Side-chain changes in a minibinder against a phosphotyrosine phosphatase domain

The target was a phosphotyrosine protein phosphatase I domain-containing protein from a Phycisphaerae bacterium. Its site combined largely hydrophobic strands with neighboring loops and a helix bearing an acidic side chain.

Target sequence: MTDRPRIMFLCTANSARSQLAEAILRDRAGDEMTACSAGTHPATVHPLAIKVLEEVGINADGLRSTTVEEVLAEGPVTLTIAVCAAASEKCPVVAGEQVQAWPFDDPASCQGDEEARRQAFRTARDQIAQKIDRWLASERS

Starting binder, 68 residues: QSSDEEIEKLIDDLVNKYYKKFGFDSKEELYNLGYKIYEKYKPDEEDIRILFIAFLIDLSYKKRKRKR

Folding the sequences together gives this model.
Amino acid sequence: MTDRPRIMFLCTANSARSQLAEAILRDRAGDEMTACSAGTHPATVHPLAIKVLEEVGINADGLRSTTVEEVLAEGPVTLTIAVCAAASEKCPVVAGEQVQAWPFDDPASCQGDEEARRQAFRTARDQIAQKIDRWLASERS
Amino acid sequence: QSSDEEIEKLIDDLVNKYYKKFGFDSKEELYNLGYKIYEKYKPDEEDIRILFIAFLIDLSYKKRKRKR
């Protein structure tokens, strides 16, 4: 029996969407699988990502922006979930394959005031949580 | 709309960056991967990088399974 599946969320900056996804998956299923995340061009964790996670009681401690190479150096990845901006009916849903693509708008692109930006992060958090909950339900059945 | 030259350059950059890191014997598979992603998903520059790396990991895993 191998260890827990290791799920990597991948986006560009690893600052918002993939951090939200990592933290939410860890909160929902951290005793069943290992959540991690990476960026193709990592930056820093967005402060609003941390704040909106804390608003709903999800632990954001230890989140950091990392390269794919750093994640892979720590061990193999069972599934990579590409977080992209395009609505991705076009990504093949290849059941049992080691890749998925989950489309989410980047909340960091919001140009509004502080309240509008925070609400964009809440919306992203809730959309990502809903996708994770549906995905976990299918995996557990 | 990106030209064929722009797409070719983007794929070439990705192939050259990751080819040796994942232990491929030739670049041909990685070029084929990149063009498949572009043809199927028509991604923008940011998304093609994300999708390429995600599928590259899968391709590398399948290649290792065949060698076992």
């Amino acid at each position: 029996m191998t260890d827990r599946p290791r799920i990597m969320f991948l986006c560009t900056a690893n600052s918002a969407r993939s951090q939200l996804a990592e933290a939410i998956l860890r909160d929902r299923a951290g005793d069943e699988m290992t959540a991690c995340s990476a960026g193709t061009h990592p930056a820093t964790v967005h402060p609003l990502a941390i704040k909106v996670l804390e608003e709903v009681g999800i632990n954001a401690d230890g989140l950091r922006s990392t390269t794919v190479e750093e994640v892979l150096a720590e061990g193999p990845v069972t599934l990579t979930i590409a977080v992209c901006a395009a609505a991705s009916e076009k990504c093949p849903v290849v059941a049992g394959e080691q890749v998925q693509a989950w489309p989410f708008d980047d909340p960091a692109s919001c140009q509004g005031d502080e309240e509008a930006r925070r609400q964009a992060f809440r919306t992203a958090r809730d959309q990502i949580a809903q996708k994770i909950d549906r995905w976990l339900a299918s995996e557990r059945s | 709309q990106s030209s064929d030259e722009e797409i070719e350059k983007l794929i070439d950059d990705l192939v050259n960056k990751y080819y040796k890191k994942f232990g491929f014997d030739s670049k041909e598979e990685l070029y084929n991967l990149g063009y498949k992603i572009y043809e199927k998903y028509k991604p923008d520059e940011e998304d093609i990088r994300i999708l390429f790396i995600a599928f590259l990991i899968d391709l590398s895993y399948k290649k290792r399974k065949r060698k076992r």

All structures and binding effects here were computed, not measured. Each mutant changed the binder and was compared with the template, the best design up to that point.

The first mutant was p.Glu8Lys/p.Ile53Thr. Glu8 had no stable target contact, while Ile53, in the binder's third helix, lay against target Leu10, Thr40 and Val68. Predicted affinity turned out higher, and this became the template. Lys8 also stayed clear, and Thr53 kept target Leu10 and Thr40 but left Val68. A smaller, polar residue may have suited this partly polar spot, though neither change was tested alone.

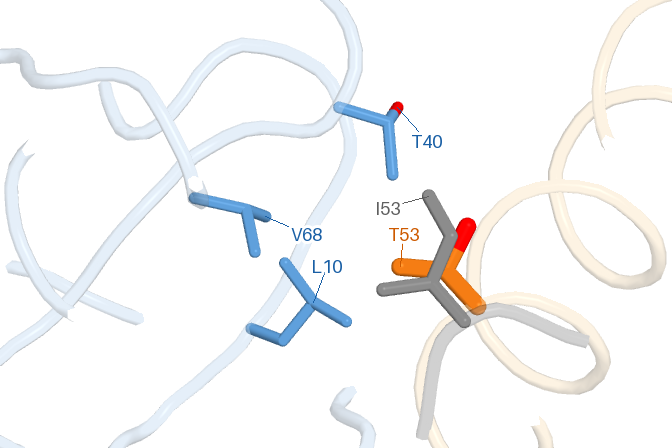
The p.Ile53Thr change near target Leu10, Thr40 and Val68, with the old side chain gray, the new orange and target residues blue. The close-ups each come from a single predicted structure, whose polar contacts are dashed; some don't hold up in repeat predictions, and the text doesn't count them.

In p.Ile50Val/p.Ile57Val, the old residues touched target Leu10, Cys11 and Ala82 (Ile50) and Leu72 (Ile57). With these changes in place, predicted binding rose, and both were kept. The valines preserved those contacts, and Val57 added target Met8. Shorter hydrophobic side chains perhaps let the helix sit more snugly on the strands.

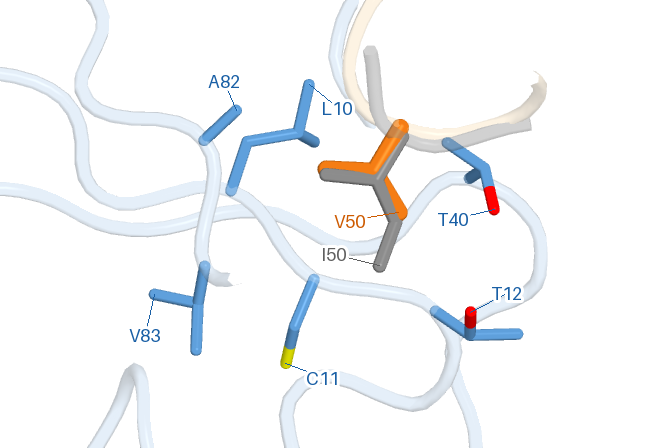
The p.Ile50Val change near target Leu10, Cys11 and Ala82.

Next came p.Lys17Arg/p.Arg49Tyr/p.Phe55His. Lys17, in the first helix, hydrogen-bonded to the target's Thr40 backbone, Arg49 grazed target Thr40 and His41, and Phe55 met target Val99. What the changes did was sharply reduce predicted binding. Arg17 added a salt bridge to target Glu69, Tyr49 packed more fully and His55 kept target Val99. Binder Phe22 and Tyr41 lost some packing, but the contacts did not explain so large a drop.

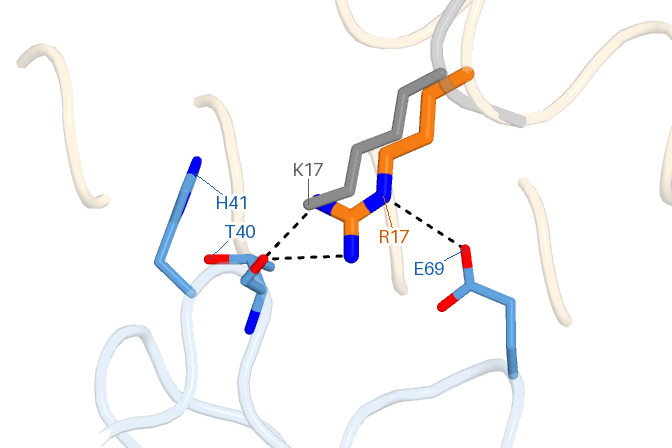
The p.Lys17Arg change near target Thr40, His41 and Glu69.

The mutant p.Tyr18Arg/p.Lys21Arg replaced a tyrosine that brushed target Thr40, Val68 and Glu69, and a lysine that packed against and salt-bridged Glu69. Modelled affinity turned out lower. Arg21 kept the bridge without the packing, and Arg18 only skimmed target Glu69. Extra positive charge apparently could not make up for a looser first helix.

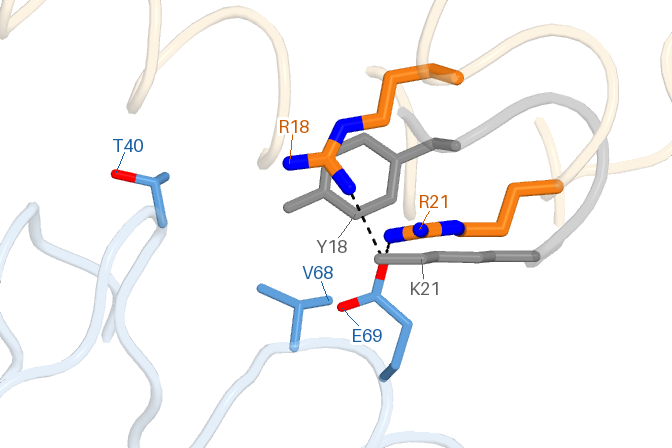
The p.Lys21Arg/p.Tyr18Arg changes near target Thr40, Val68 and Glu69.

In p.Arg49His/p.Leu51Phe, both old contacts were light: Arg49 with target Thr40 and His41, and Leu51 with target Ala82, Pro92, Val94 and Val99. With these in place, predicted binding fell steeply. His49 pressed closer to its partners, and Phe51 met target Ala82, Pro92 and Ala101. More contact was no guarantee of fit, and the phenyl ring may have crowded the site.

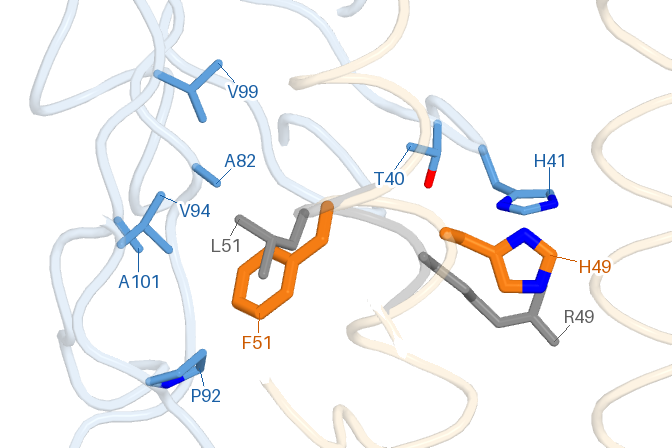
The p.Leu51Phe/p.Arg49His changes near target Thr40, His41, Ala82 and Pro92.

Before p.Lys17Tyr/p.Tyr41Phe/p.Phe55Trp, Lys17 bonded to the target's Thr40 backbone, Tyr41 in the second helix covered target Pro92 and Val94, and Phe55 touched target Val99. The changes reduced predicted binding. Tyr17 hydrogen-bonded to target Glu69, Phe41 moved onto target Lys90, Cys91 and Pro92, and Trp55 onto target Val93. Binder Lys21 lost its salt bridge, possibly part of the cost.

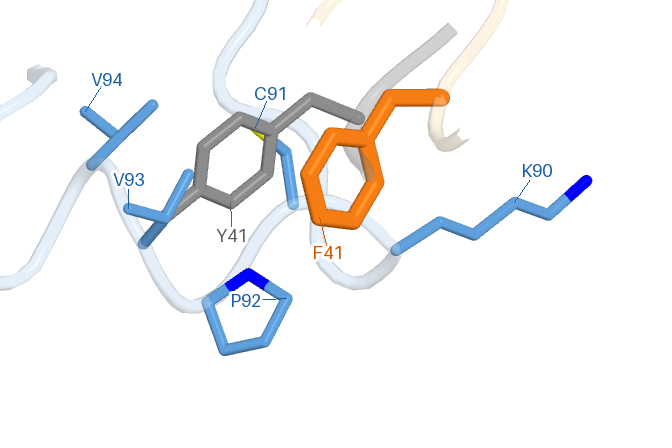
The p.Tyr41Phe change near target Lys90, Cys91, Pro92 and Val94.

The mutant p.Lys17Glu/p.Val50Leu/p.Phe55Met altered the same lysine and phenylalanine, plus the valine on target Leu10, Cys11 and Ala82. Computed affinity turned out much lower. Leu50 kept those partners and Met55 touched target Val94 and Val99, but Glu17 lost the backbone bond and sat near target Glu69. Repulsion between the acids probably contributed.

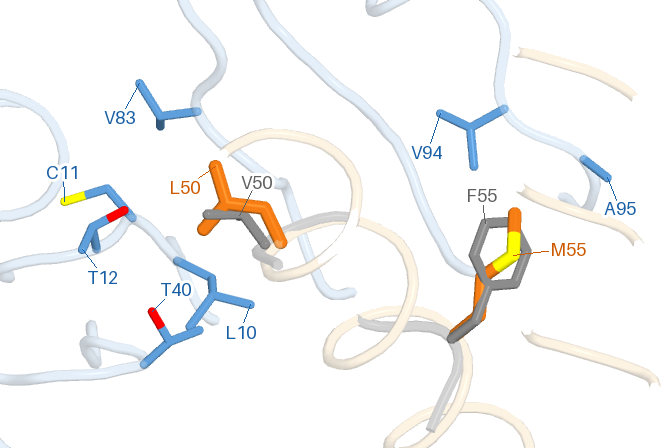
The p.Val50Leu/p.Phe55Met changes near target Leu10, Cys11 and Val94.

In p.Asp44Arg/p.Glu46Phe, loop residue Asp44 had grazed target Ser88, and Glu46 target Thr12, Arg17 and Ala85. With these in place, predicted binding fell. Arg44 just reached target Ala85 and Ala87, and Phe46 found no lasting partner. Removing acids near the target's Arg17 may have weakened electrostatic attraction.

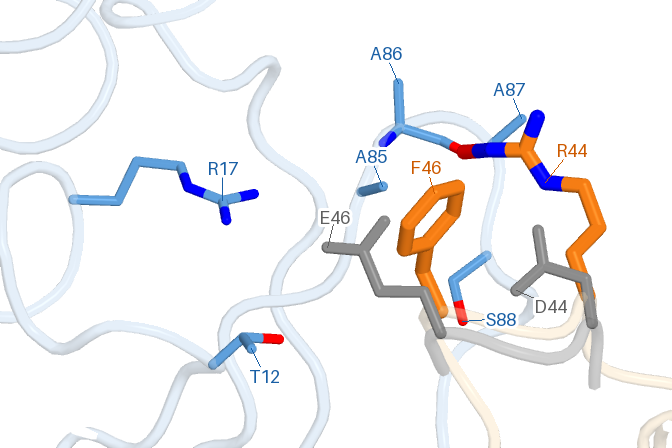
The p.Asp44Arg/p.Glu46Phe changes near target Thr12, Arg17 and Ser88.

Then came p.Phe22Met/p.Arg49Tyr. Phe22 rested on target Val68 and Leu72, and Arg49 lightly touched target Thr40 and His41. The pair left predicted binding about as it was, and the template stayed. Met22 held target Leu72 and Tyr49 packed against target His41. Either both changes were tolerated or their effects cancelled.

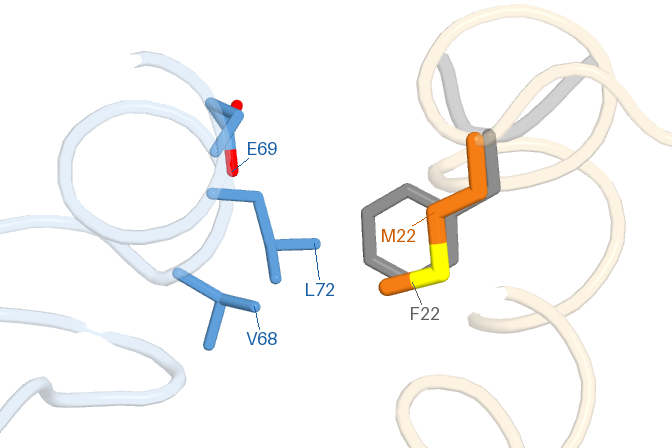
The p.Phe22Met change near target Val68, Glu69 and Leu72.

The mutant p.Arg49His/p.Val50Tyr paired a change at that arginine with one at the valine facing target Leu10, Cys11 and Ala82. Predicted affinity turned out far lower. No reliable binding arrangement emerged, so new contacts could not be read. Tyrosine was plausibly too large, although His49 had also appeared in an earlier steep drop.

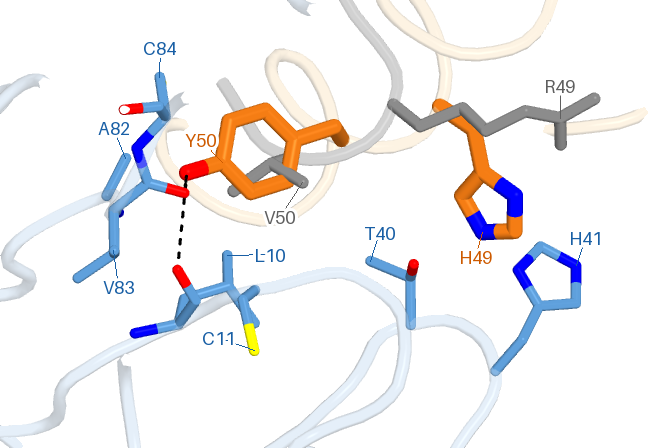
The p.Val50Tyr/p.Arg49His changes near target Leu10, Cys11, His41 and Ala82.

In p.Tyr18Asn/p.Lys62Ser, Tyr18 had brushed target Thr40, Val68 and Glu69, and Lys62 target Gln98. With these in place, modelled binding fell. Neither shorter residue held a contact, and binder Lys17 and Phe22 lost target Thr40 and Val68, respectively. Tyr18 may have helped position its helix.

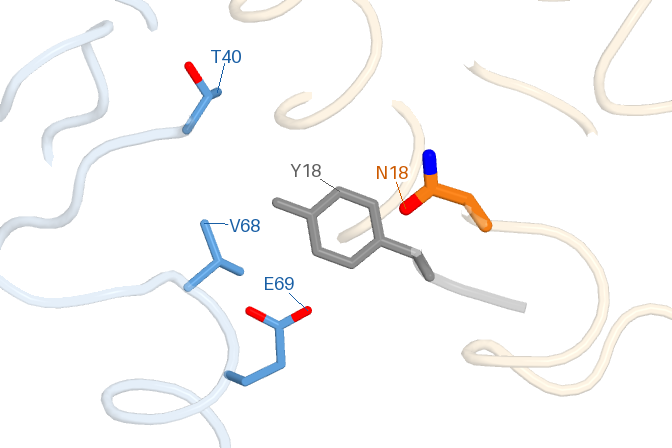
The p.Tyr18Asn change near target Thr40, Val68 and Glu69.

The mutant p.Tyr18Phe/p.Glu46Ile changed that tyrosine and the glutamate bordering target Thr12, Arg17 and Ala85. It greatly reduced predicted binding. Phe18 had no stable partner, Ile46 only grazed target Thr12, and binder Lys17 and Phe22 lost the same contacts again. The hydroxyl, the acid or both seemed to matter despite their light contacts.

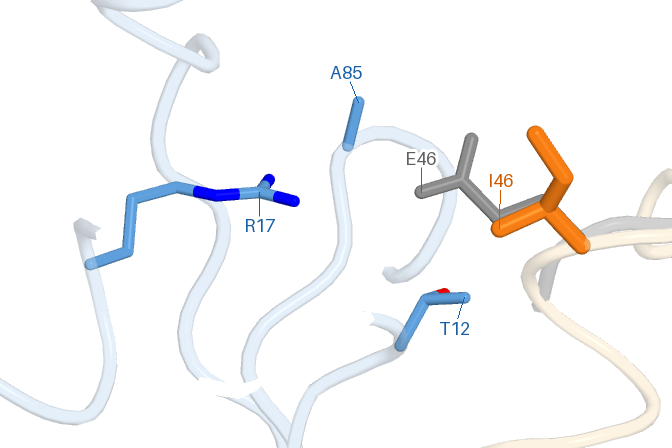
The p.Glu46Ile change near target Thr12, Arg17 and Ala85.

Before p.Leu51Met/p.Val57Ile/p.Asp58Glu, Leu51 skimmed target Ala82, Pro92, Val94 and Val99, Val57 sat on target Met8 and Leu72, and Asp58 on target Gln98 and Val99. Expected affinity turned out much lower. Met51 reached target Cys84, Ala87, Cys91, Val94 and Ala101, and Glu58 bonded to the target's Gln98 backbone. Ile57 made only glancing contacts and binder Lys21 lost its salt bridge, suggesting that longer side chains disturbed the fit.

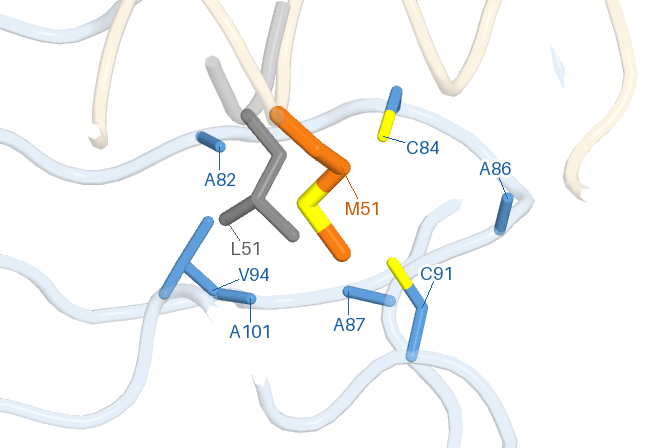
The p.Leu51Met change near target Cys84, Ala87, Cys91 and Val94.

Next was p.Asp47Ala/p.Leu51Glu. Asp47 packed against target Cys84 and hydrogen-bonded to target Ser88 and the Ala85 backbone, while Leu51 had its light hydrophobic contacts. With these in place, predicted binding fell sharply. Ala47 lost the hydrogen bonds, and Glu51 brought charge near target Ala82, Val99 and Ala101. Either could have been costly.

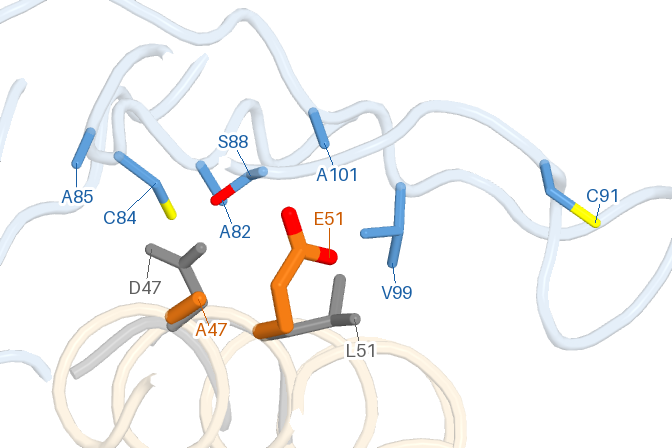
The p.Leu51Glu/p.Asp47Ala changes near target Ala82, Cys84, Ala85 and Ser88.

In p.Lys21Asn/p.Tyr41Glu, Lys21 had salt-bridged target Glu69, and Tyr41 had covered target Pro92 and Val94. The changes reduced predicted binding. The binder shifted, Asn21 lost contact and Glu41 kept only target Pro92. Binder Lys17 took over the bridge, apparently without making up for the lost packing.

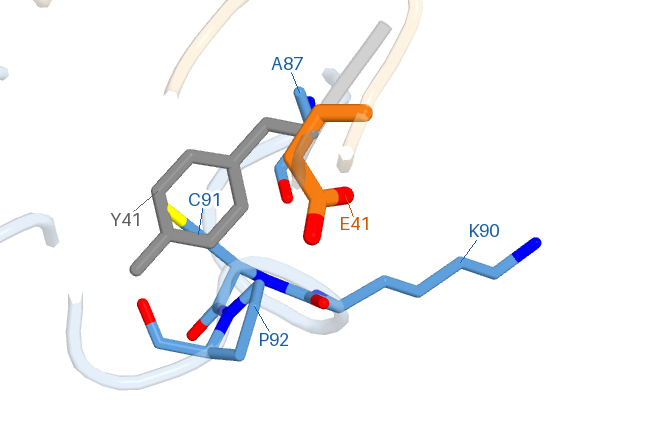
The p.Tyr41Glu change near target Lys90, Cys91 and Pro92, with the old binder laid onto the new pose.

Before p.Arg49Tyr/p.Phe55His/p.Asp58Ala, Arg49 grazed target Thr40 and His41, Phe55 touched target Val99, and Asp58 target Gln98 and Val99. Predicted affinity turned out higher, and all three were kept. Tyr49 packed firmly, His55 added a hydrogen bond to the target's Val93 backbone, and Ala58 kept its partners. Binder Lys17 and Tyr18 now bonded to target Glu69. Tyr49 and His55 had fared badly alongside Arg17, so context mattered. Ala58 may have relieved repulsion from target Glu97, which lay near Asp58 in the starting design.

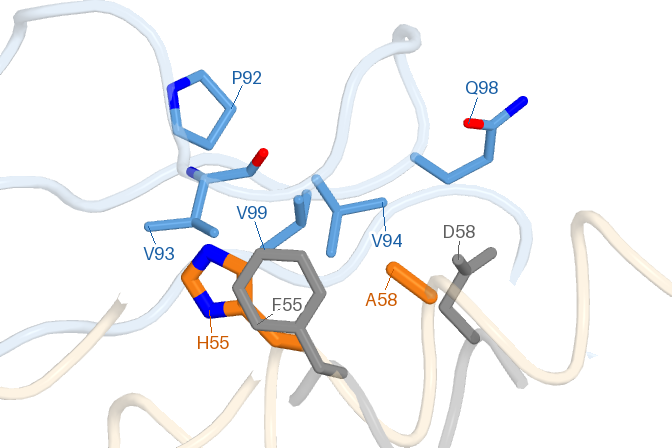
The p.Phe55His/p.Asp58Ala changes near target Val93, Gln98 and Val99.

This mutant was the best overall, with a confidently modelled interface and far better predicted binding than the start. It carried p.Glu8Lys/p.Arg49Tyr/p.Ile50Val/p.Ile53Thr/p.Phe55His/p.Ile57Val/p.Asp58Ala.

Final binder: QSSDEEIKKLIDDLVNKYYKKFGFDSKEELYNLGYKIYEKYKPDEEDIYVLFTAHLVALSYKKRKRKR

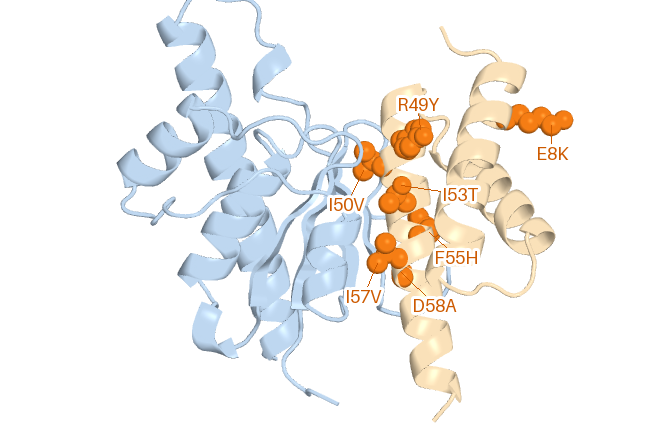
The final complex, with the target pale blue, the binder pale orange and side chains differing from the start as orange spheres.

The predictions favored compact side chains along the binder's third helix: Val50, Thr53, Val57 and Ala58, facing target Met8, Leu10, Leu72, Ala82 and Val99, with leucine retained at 51. Binder Glu46 and Asp47 supplied hydrogen bonds to the target's Thr12 and Ala86 loops. Together with Ala58, Tyr49 suited target His41 and His55 the Val93 backbone. On the flanks, the predictions favored binder Lys17, Tyr18 and Lys21 around target Glu69, a hydrophobic residue at 22 against target Leu72, and Tyr41 on the target loop around Ser88.

Since changes always came in groups, the warnings were inferences too. The predictions argued against bulk at binder positions 50 and 51, acids at 17 or 51, replacing Tyr18, Glu46 or Asp47, and adding contacts at the expense of fit.